The target is Structural protein P5.

Target sequence: MGTTGTPRGVRNNNPGNIDRTSTPWQGEDRSAAAVTREGRFCVFLTPQAGFRALAKTLLTYQRKHGLRTVKEIISRWAPPVENNTTAYVQQVATAVGVSPSEIIRLDNPVTLGRLASAIAKHENGGMYWNADVIAAGVAEALR

Starting minibinder sequence: LNLSPEDAAFFARALRGELRTEEERREFLRRAERVRRDNVGARNEDALRIFLEDARDAILRILA

Here is the predicted structure of the unmutated complex.
């Protein structure tokens, strides 16, 4: 099987490949087994919890940092230390259906879901989750 | 983050819904405000903010 290994974000239920920190996420698996298996990235108990964490991060960018466009949000999410940020921005903007500098509202669950889905697809090299899982995580983040 | 192990453990109890007395809830608010203030601009500020918001939501759910 040439390229068929399960992506890290899929096996970790962490569609955004969020780094583990000293503060736990709701639904994060911090058991010894999880921490031993995954030394850097969060492991979530369910994919819904992983999408919730991703969506919460994006909401915080807008609500607390005033980031209003795909370009601004992705530049914070994946800072331009490498040549990939411009491509990342364009891929996400296309998937969301906006230009990179168009103002978007993440309190809209459809928009937030499209943004989270686009990021998950980019991070994992494909889409591995169905719409119901993504929508559930988004709904939890918006409560 | 500027977050002592004692505060981290206390906040983790809050997230699990284990703060049941009014005195404990008031202590949560005092500690959360101090820790948030001490970490303005910190590298992991967003994760800390979300964690504290989730812990506060757990407290509010008990009060309902």
């Amino acid at each position: 099987m040439g390229t068929t290994g399960t992506p890290r974000g899929v096996r970790n239920n962490n569609p955004g490949n969020i780094d583990r920190t000293s503060t736990p996420w709701q639904g994060e698996d911090r058991s010894a087994a999880a921490v031993t298996r995954e030394g850097r990235f969060c492991v979530f108990l369910t994919p819904q919890a992983g999408f919730r964490a991703l969506a919460k991060t994006l909401l915080t960018y807008q609500r607390k940092h005033g980031l209003r466009t795909v370009k601004e949000i992705i530049s914070r999410w994946a800072p331009p230390v490498e040549n990939n940020t411009t491509a990342y921005v364009q891929q996400v903007a296309t998937a969301v259906g906006v230009s990179p500098s168009e103002i978007i509202r993440l309190d809209n669950p459809v928009t937030l879901g499209r943004l989270a889905s686009a990021i998950a697809k980019h991070e994992n090299g494909g889409m591995y989750w169905n719409a119901d899982v993504i929508a559930a995580g988004v709904a939890e983040a918006l409560r | 983050l500027n977050l002592s192990p004692e505060d981290a453990a206390f906040f983790a109890r809050a997230l699990r819904g284990e703060l049941r007395t009014e005195e404990e809830r008031r202590e949560f608010l005092r500690r959360a405000e101090r820790v948030r203030r001490d970490n303005v601009g910190a590298r992991n500020e967003d994760a800390l903010r979300i964690f504290l918001e989730d812990a506060r939501d757990a407290i509010l759910r008990i009060l309902a």

All structures here are computed models of the binder with its target, and every binding outcome is a prediction drawn from them, not a measurement.

## Variant 1: L48R

L48R is predicted to lower affinity sharply relative to the starting design. The binder's L48, on helix 3, only grazes target T23, yet with arginine there the model finds no reliable way to dock the binder. So light a contact hardly explains the loss. The leucine may instead support the binder's own fold. The starting design remains the incumbent, the best so far.

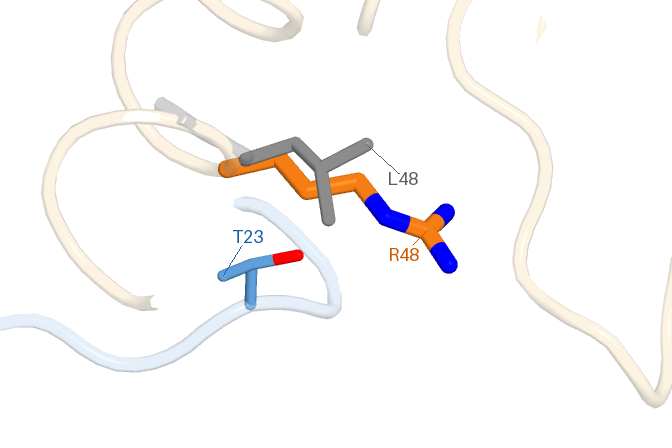
L48R beside target T23, with the old side chain in gray, the new one in orange and the target in blue. These views use one predicted model apiece and draw its polar contacts as dashes; the text counts only contacts that most of the models share.

## Variant 2: E53P

After E53P, the binder is expected to show a large loss in affinity relative to the incumbent. Its E53 only brushes target K64, but the proline variant has no convincing bound arrangement. Proline lacks the backbone NH that a helix uses for hydrogen bonding, so it probably distorts helix 3.

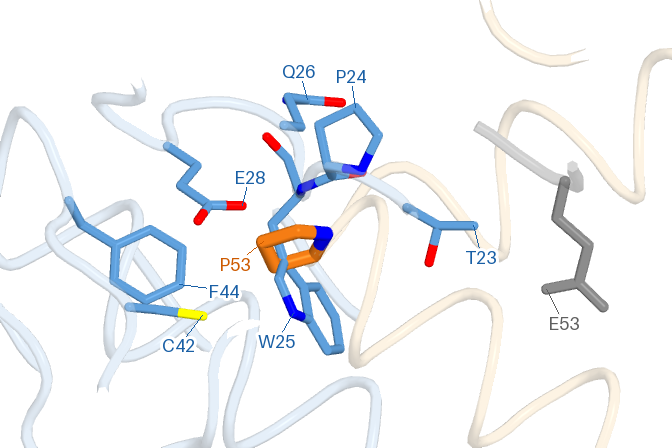
E53P laid onto the incumbent's pose, with target residues including T23, P24, W25 and Q26.

## Variant 3: D46A

D46A versus the incumbent: weaker predicted binding. On helix 3, the binder's D46 rests against target T60, hydrogen-bonds to target H65 and forms a salt bridge with target R76. Alanine can make neither polar interaction, which likely explains why the binder's placement becomes uncertain. The aspartate stays.

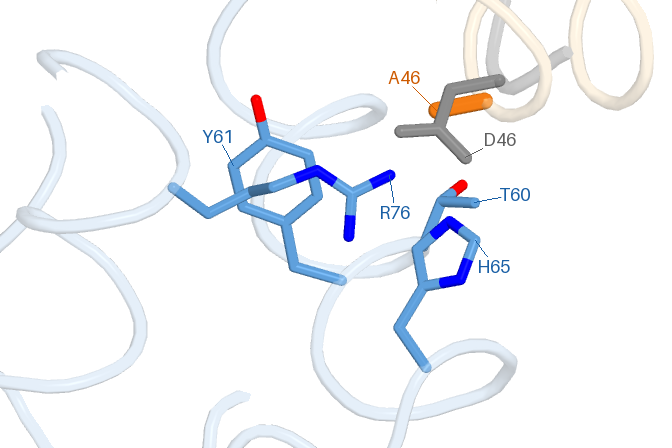
D46A among target T60, Y61, H65 and R76.

## Variant 4: D54L

Grafting D54L onto the incumbent greatly loosens its modeled grip on the target. The binder's D54, further along helix 3, forms a salt bridge with target R52. Leucine branches much like aspartate but carries no charge, and the variant finds no dependable fit. The charge pair appears to be an important anchor.

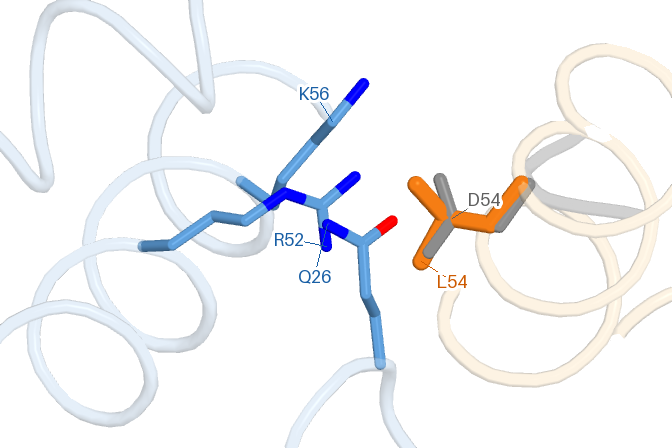
D54L overlaid on the incumbent's pose, near target Q26, R52 and K56.

## Variant 5: R49E

R49E is predicted to enhance affinity greatly. The binder's R49, on helix 3, lies against target K64, putting two positive charges close together. Glutamate keeps the packing and turns that likely repulsion into a salt bridge.

Its neighbors gain too: binder E45 now pairs with target R76, and binder I50 settles against target T57 and T60, suggesting that the whole helix seats better. This variant becomes the incumbent.

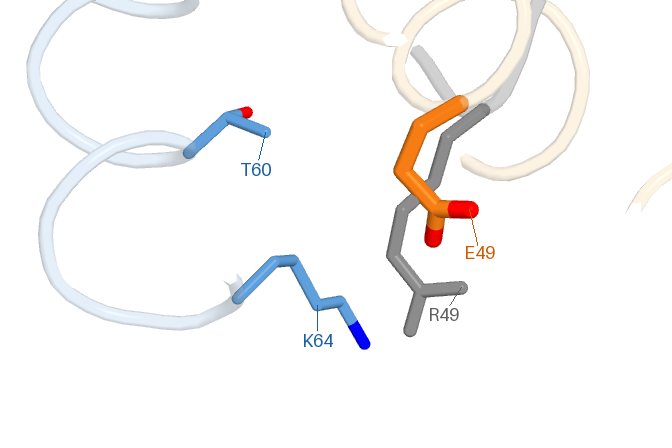
R49E next to target T60 and K64.

## Variant 6: A12E

After A12E, the binder is expected to roughly match the incumbent in affinity. Its A12, on helix 1, has no consistent contact with the target, and the longer glutamate just reaches target P24. A proline ring offers no partner for a charge, so there seems little to gain. The replacement is not carried forward.

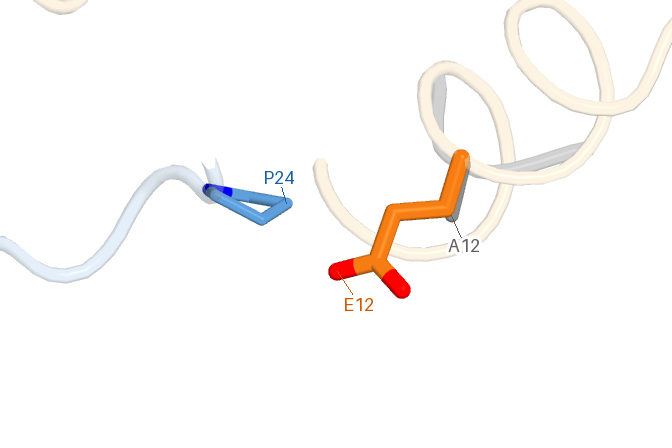
A12E near target P24.

## Variant 7: D54V

Against the incumbent, D54V is far weaker in predicted binding. The binder gives up its salt bridge to target R52, and the model again cannot place it with confidence. Valine is also a poor helix former, but helix-friendly leucine fares badly here too, so the missing charge is the likelier common cause.

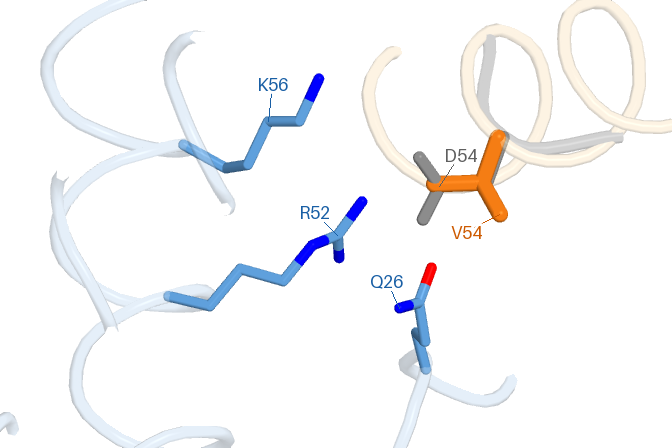
D54V superimposed on the incumbent's pose, with target Q26, R52 and K56.

## Variant 8: R61A

Grafting R61A onto the incumbent leaves its modeled grip about the same. The binder's R61, late in helix 3, sits near target R143, while alanine makes no lasting contact. Removing this pairing of like charges brings no clear benefit, perhaps because both arginines lie near chain ends and can move apart. The binder keeps R61.

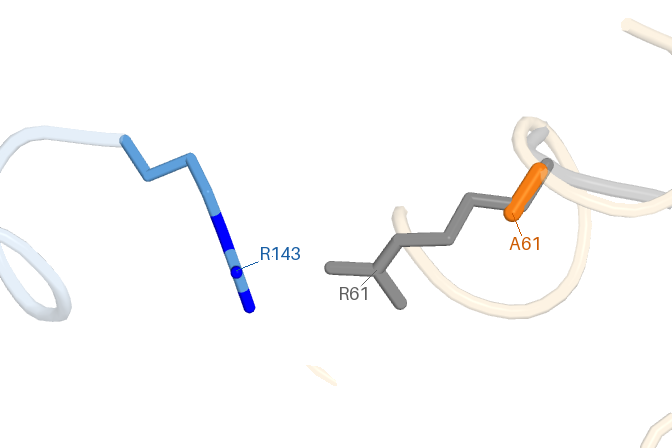
R61A with target R143.

## Variant 9: A8F

A8F is predicted to enhance affinity. On helix 1, the binder's A8 makes no regular contact, whereas phenylalanine reaches across to lie against target P24. Aromatic rings pack well on proline, and this added contact plausibly outweighs the loss of packing between binder I50 and target T60. A8F joins R49E in the incumbent.

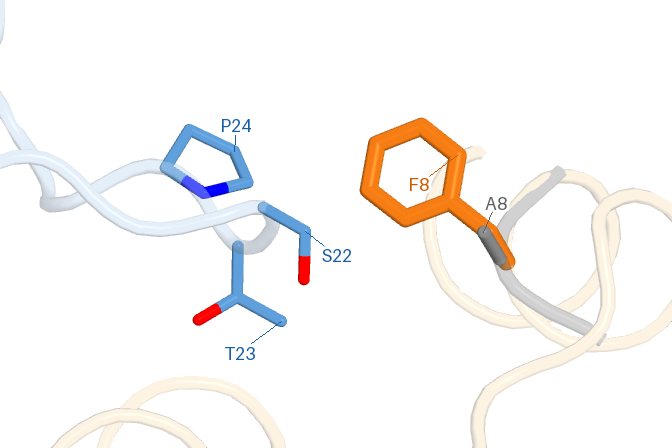
A8F alongside target S22, T23 and P24.

## Variant 10: E45P

After E45P, the binder is expected to lose much of the incumbent's affinity. Its E45, at the start of helix 3, forms a salt bridge with target R76, which proline merely skims. Binder A47 also loses its packing against target W25. Proline is often tolerated at the start of a helix, so the lost charge pair and a local shift may matter more than any helix breaking.

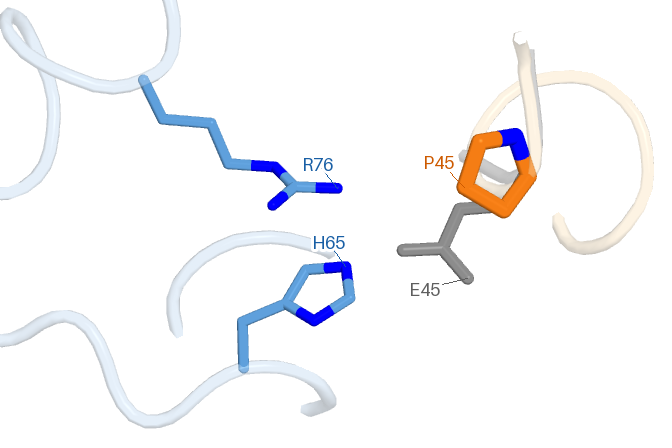
E45P near target H65 and R76.

## Variant 11: F51W

F51W versus the incumbent: about equivalent in predicted affinity. The binder's F51, on helix 3, covers target T23 and P24, and tryptophan covers the same pair. Binder I50 regains its contact with target T60, without a clear payoff. Either aromatic ring seems to suit this target loop, and phenylalanine stays.

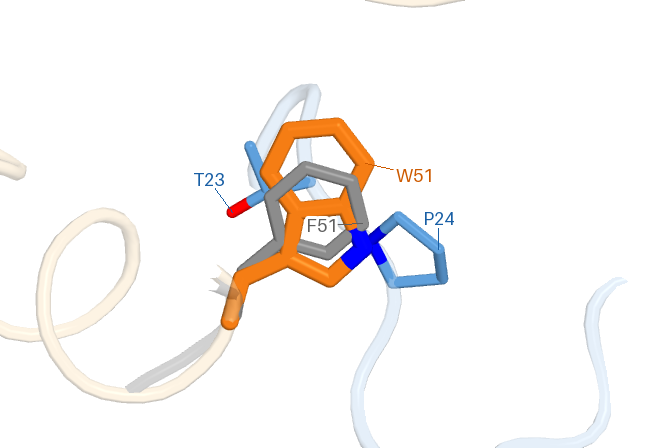
F51W against target T23 and P24.

## Variant 12: L60E

Grafting L60E onto the incumbent improves its modeled grip. Neither leucine nor glutamate at this position, late in the binder's helix 3, holds a contact with the target, so the contacts do not explain the gain. Extra negative charge may suit a site rich in lysine and arginine, or glutamate may simply suit the binder's surface. L60E is carried forward with A8F+R49E.

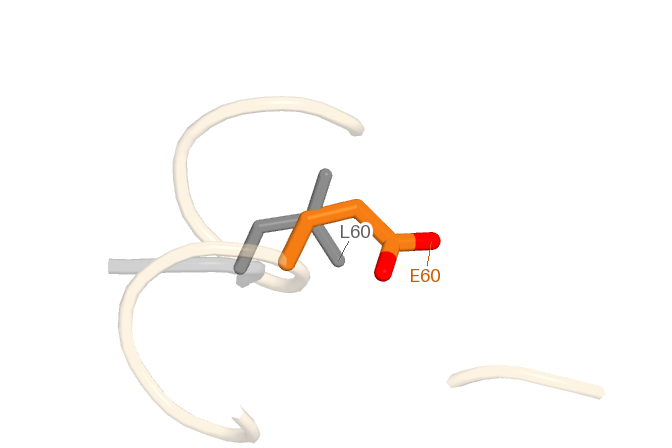
L60E, with no target residue close enough to draw.

## Variant 13: A47L

A47L is predicted to lower affinity sharply. The binder's A47, on helix 3, nestles against target W25. Leucine keeps that contact and adds target T21, but binder E49 loses its salt bridge to target K64, while binder E53 picks one up with target K56. The larger side chain probably wedges the helix into a less favorable position, despite touching more of the target.

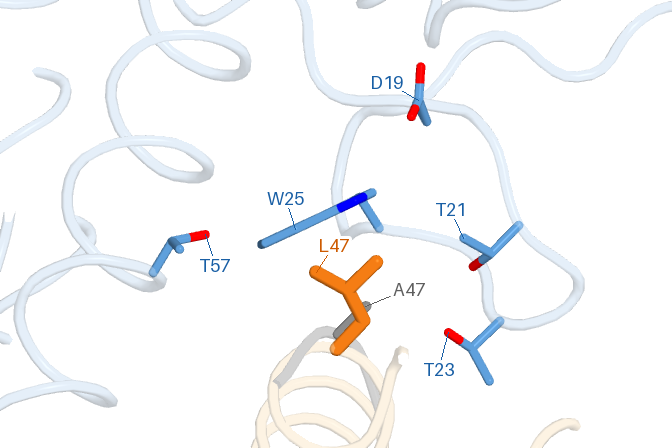
A47L among target D19, T21, T23, W25 and T57.

## Variant 14: D54P

After D54P, the binder's expected affinity falls far below the incumbent's. Proline makes no sustained contact with the target, so the bridge to target R52 is gone, and binder E49 slips off target T60. A new bridge from binder E53 to target K56 does not make up the difference. Proline may bend the helix, but charge loss is what it shares with leucine and valine at this position.

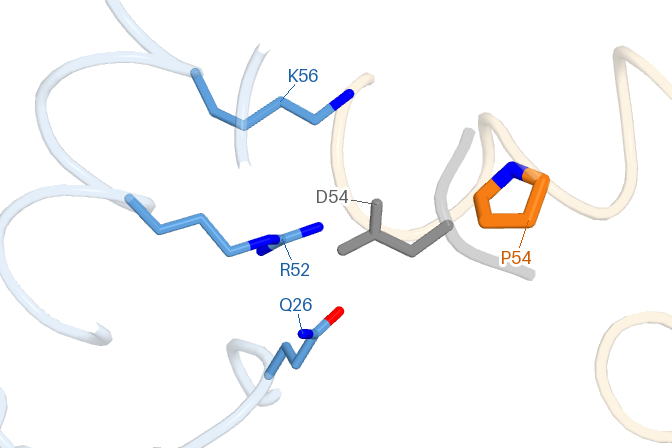
D54P near target Q26, R52 and K56.

## Variant 15: E53F

Compared with the incumbent, E53F is predicted to bind more weakly. The binder's E53 now makes glancing contact with target K56. Phenylalanine finds no regular partner, and binder D46 loses its packing against target T60. The glutamate may contribute a loose attraction to the target's nearby lysines even without a fixed salt bridge.

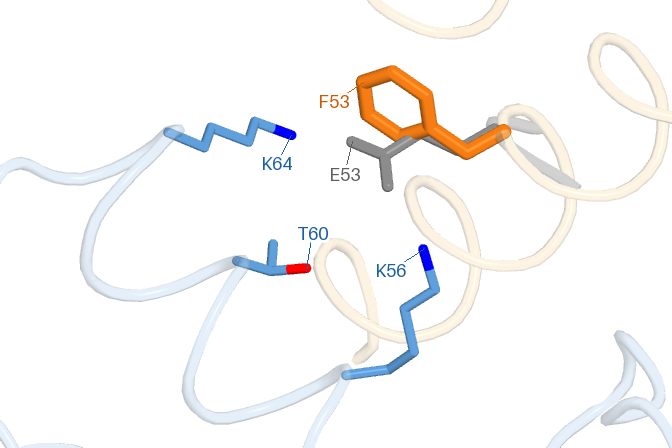
E53F with target K56, T60 and K64.

## Variant 16: D46Q

Grafting D46Q onto the incumbent greatly loosens its modeled grip. Glutamine preserves much of what the binder's D46 does, packing against target T60 and Y61 and hydrogen-bonding to target H65. It even adds a hydrogen bond to the backbone of target T57.

However, target R76 loses its salt bridges to both this position and binder E45. Together with the alanine result, this suggests that the position needs a negative charge.

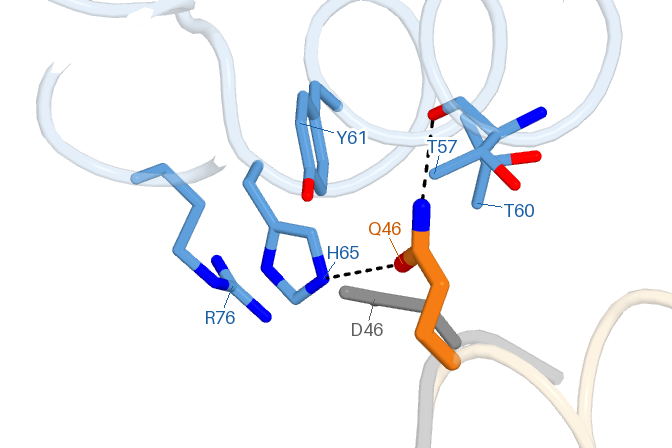
D46Q among target T57, T60, Y61, H65 and R76.

## Variant 17: L3H

L3H is predicted to reduce affinity. In the binder's opening loop, L3 lightly touches target T23. Histidine hydrogen-bonds to target S22, and binder F8 also comes to rest on that serine, but binder E49 loses contact with target T60. The new contacts at the edge may come at the expense of how helix 3 sits.

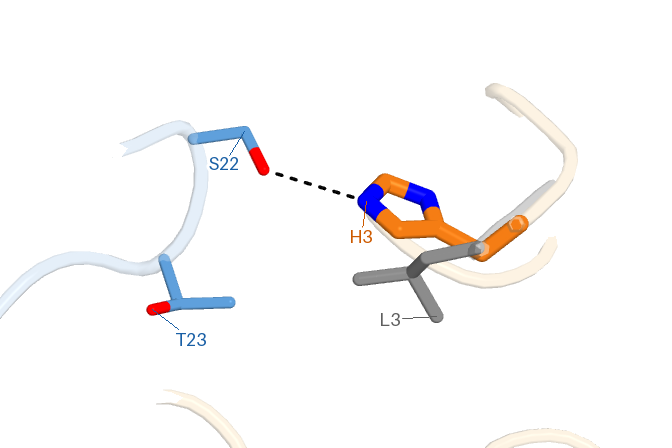
L3H beside target S22 and T23.

## Variant 18: E45D

After E45D, the binder is expected to show a loss in affinity relative to the incumbent. Aspartate keeps the salt bridge to target R76, yet binder A47 comes off target W25 and binder E49 comes off target T60. With a side chain one carbon shorter, the helix may have to shift to keep the charges paired.

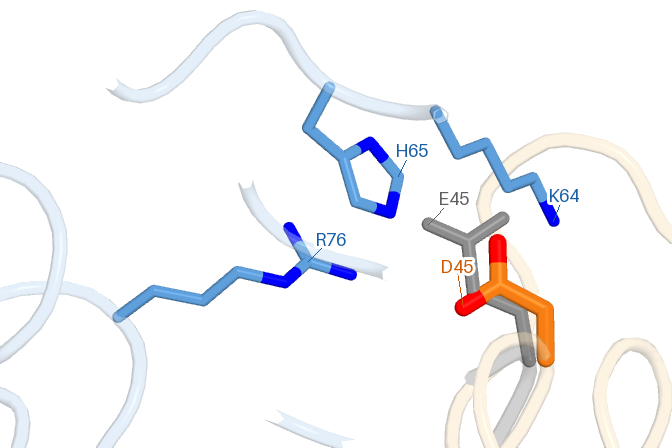
E45D near target K64, H65 and R76.

## Variant 19: I50E

I50E versus the incumbent: far weaker predicted binding. The binder's I50, on helix 3, fits among target W25, K56, T57 and T60, and with glutamate no trustworthy complex emerges. Although acids suit several nearby positions, this one probably buries a charge where the target offers mostly nonpolar packing. The isoleucine stays.

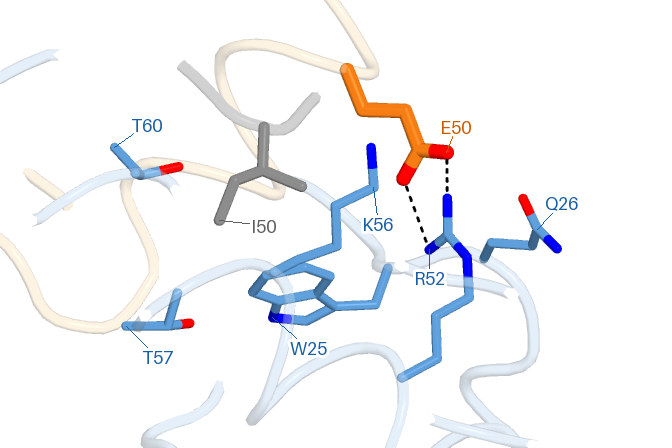
I50E among target W25, Q26, R52, K56, T57 and T60.

## The best design and what the target wants

The best design overall is A8F+R49E+L60E. It is predicted to bind far better than the starting design, and its interface is modeled with confidence.

Final sequence: LNLSPEDFAFFARALRGELRTEEERREFLRRAERVRRDNVGARNEDALEIFLEDARDAIERILA

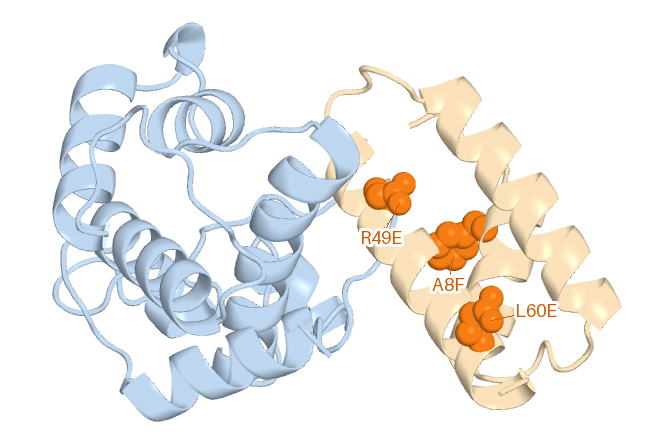
The whole final complex, with the target in pale blue, the binder in pale orange and the side chains that differ from the start as orange spheres.

The predictions favor an acidic helix 3 that meets the target's positive charges: binder E45 and D46 with target R76, binder E49 with target K64, and binder D54 with target R52. Reach seems to count as well as charge, since glutamate is preferred to aspartate at binder position 45. Glutamate is also favored at binder positions 53 and 60, despite little or no direct contact.

Between the charge pairs, the models favor closely fitted nonpolar side chains: a small alanine at binder position 47 against target W25, and isoleucine at position 50 between that tryptophan and the target helix carrying K56, T57 and T60. Aromatic rings suit the target loop around P24, with phenylalanine at binder position 8 and either phenylalanine or tryptophan at 51. In the loop before helix 3, binder R43 pairs with target E82 and binder N44 rests on target T21, though no variant tests either.

On the binder, the predictions argue against a positive charge at 49, neutral replacements at 46 or 54, extra bulk at 47, a charge in place of L48 or I50, histidine at 3, and proline in helix 3. They favor added contacts only where helix 3 keeps its salt bridges and its overall fit.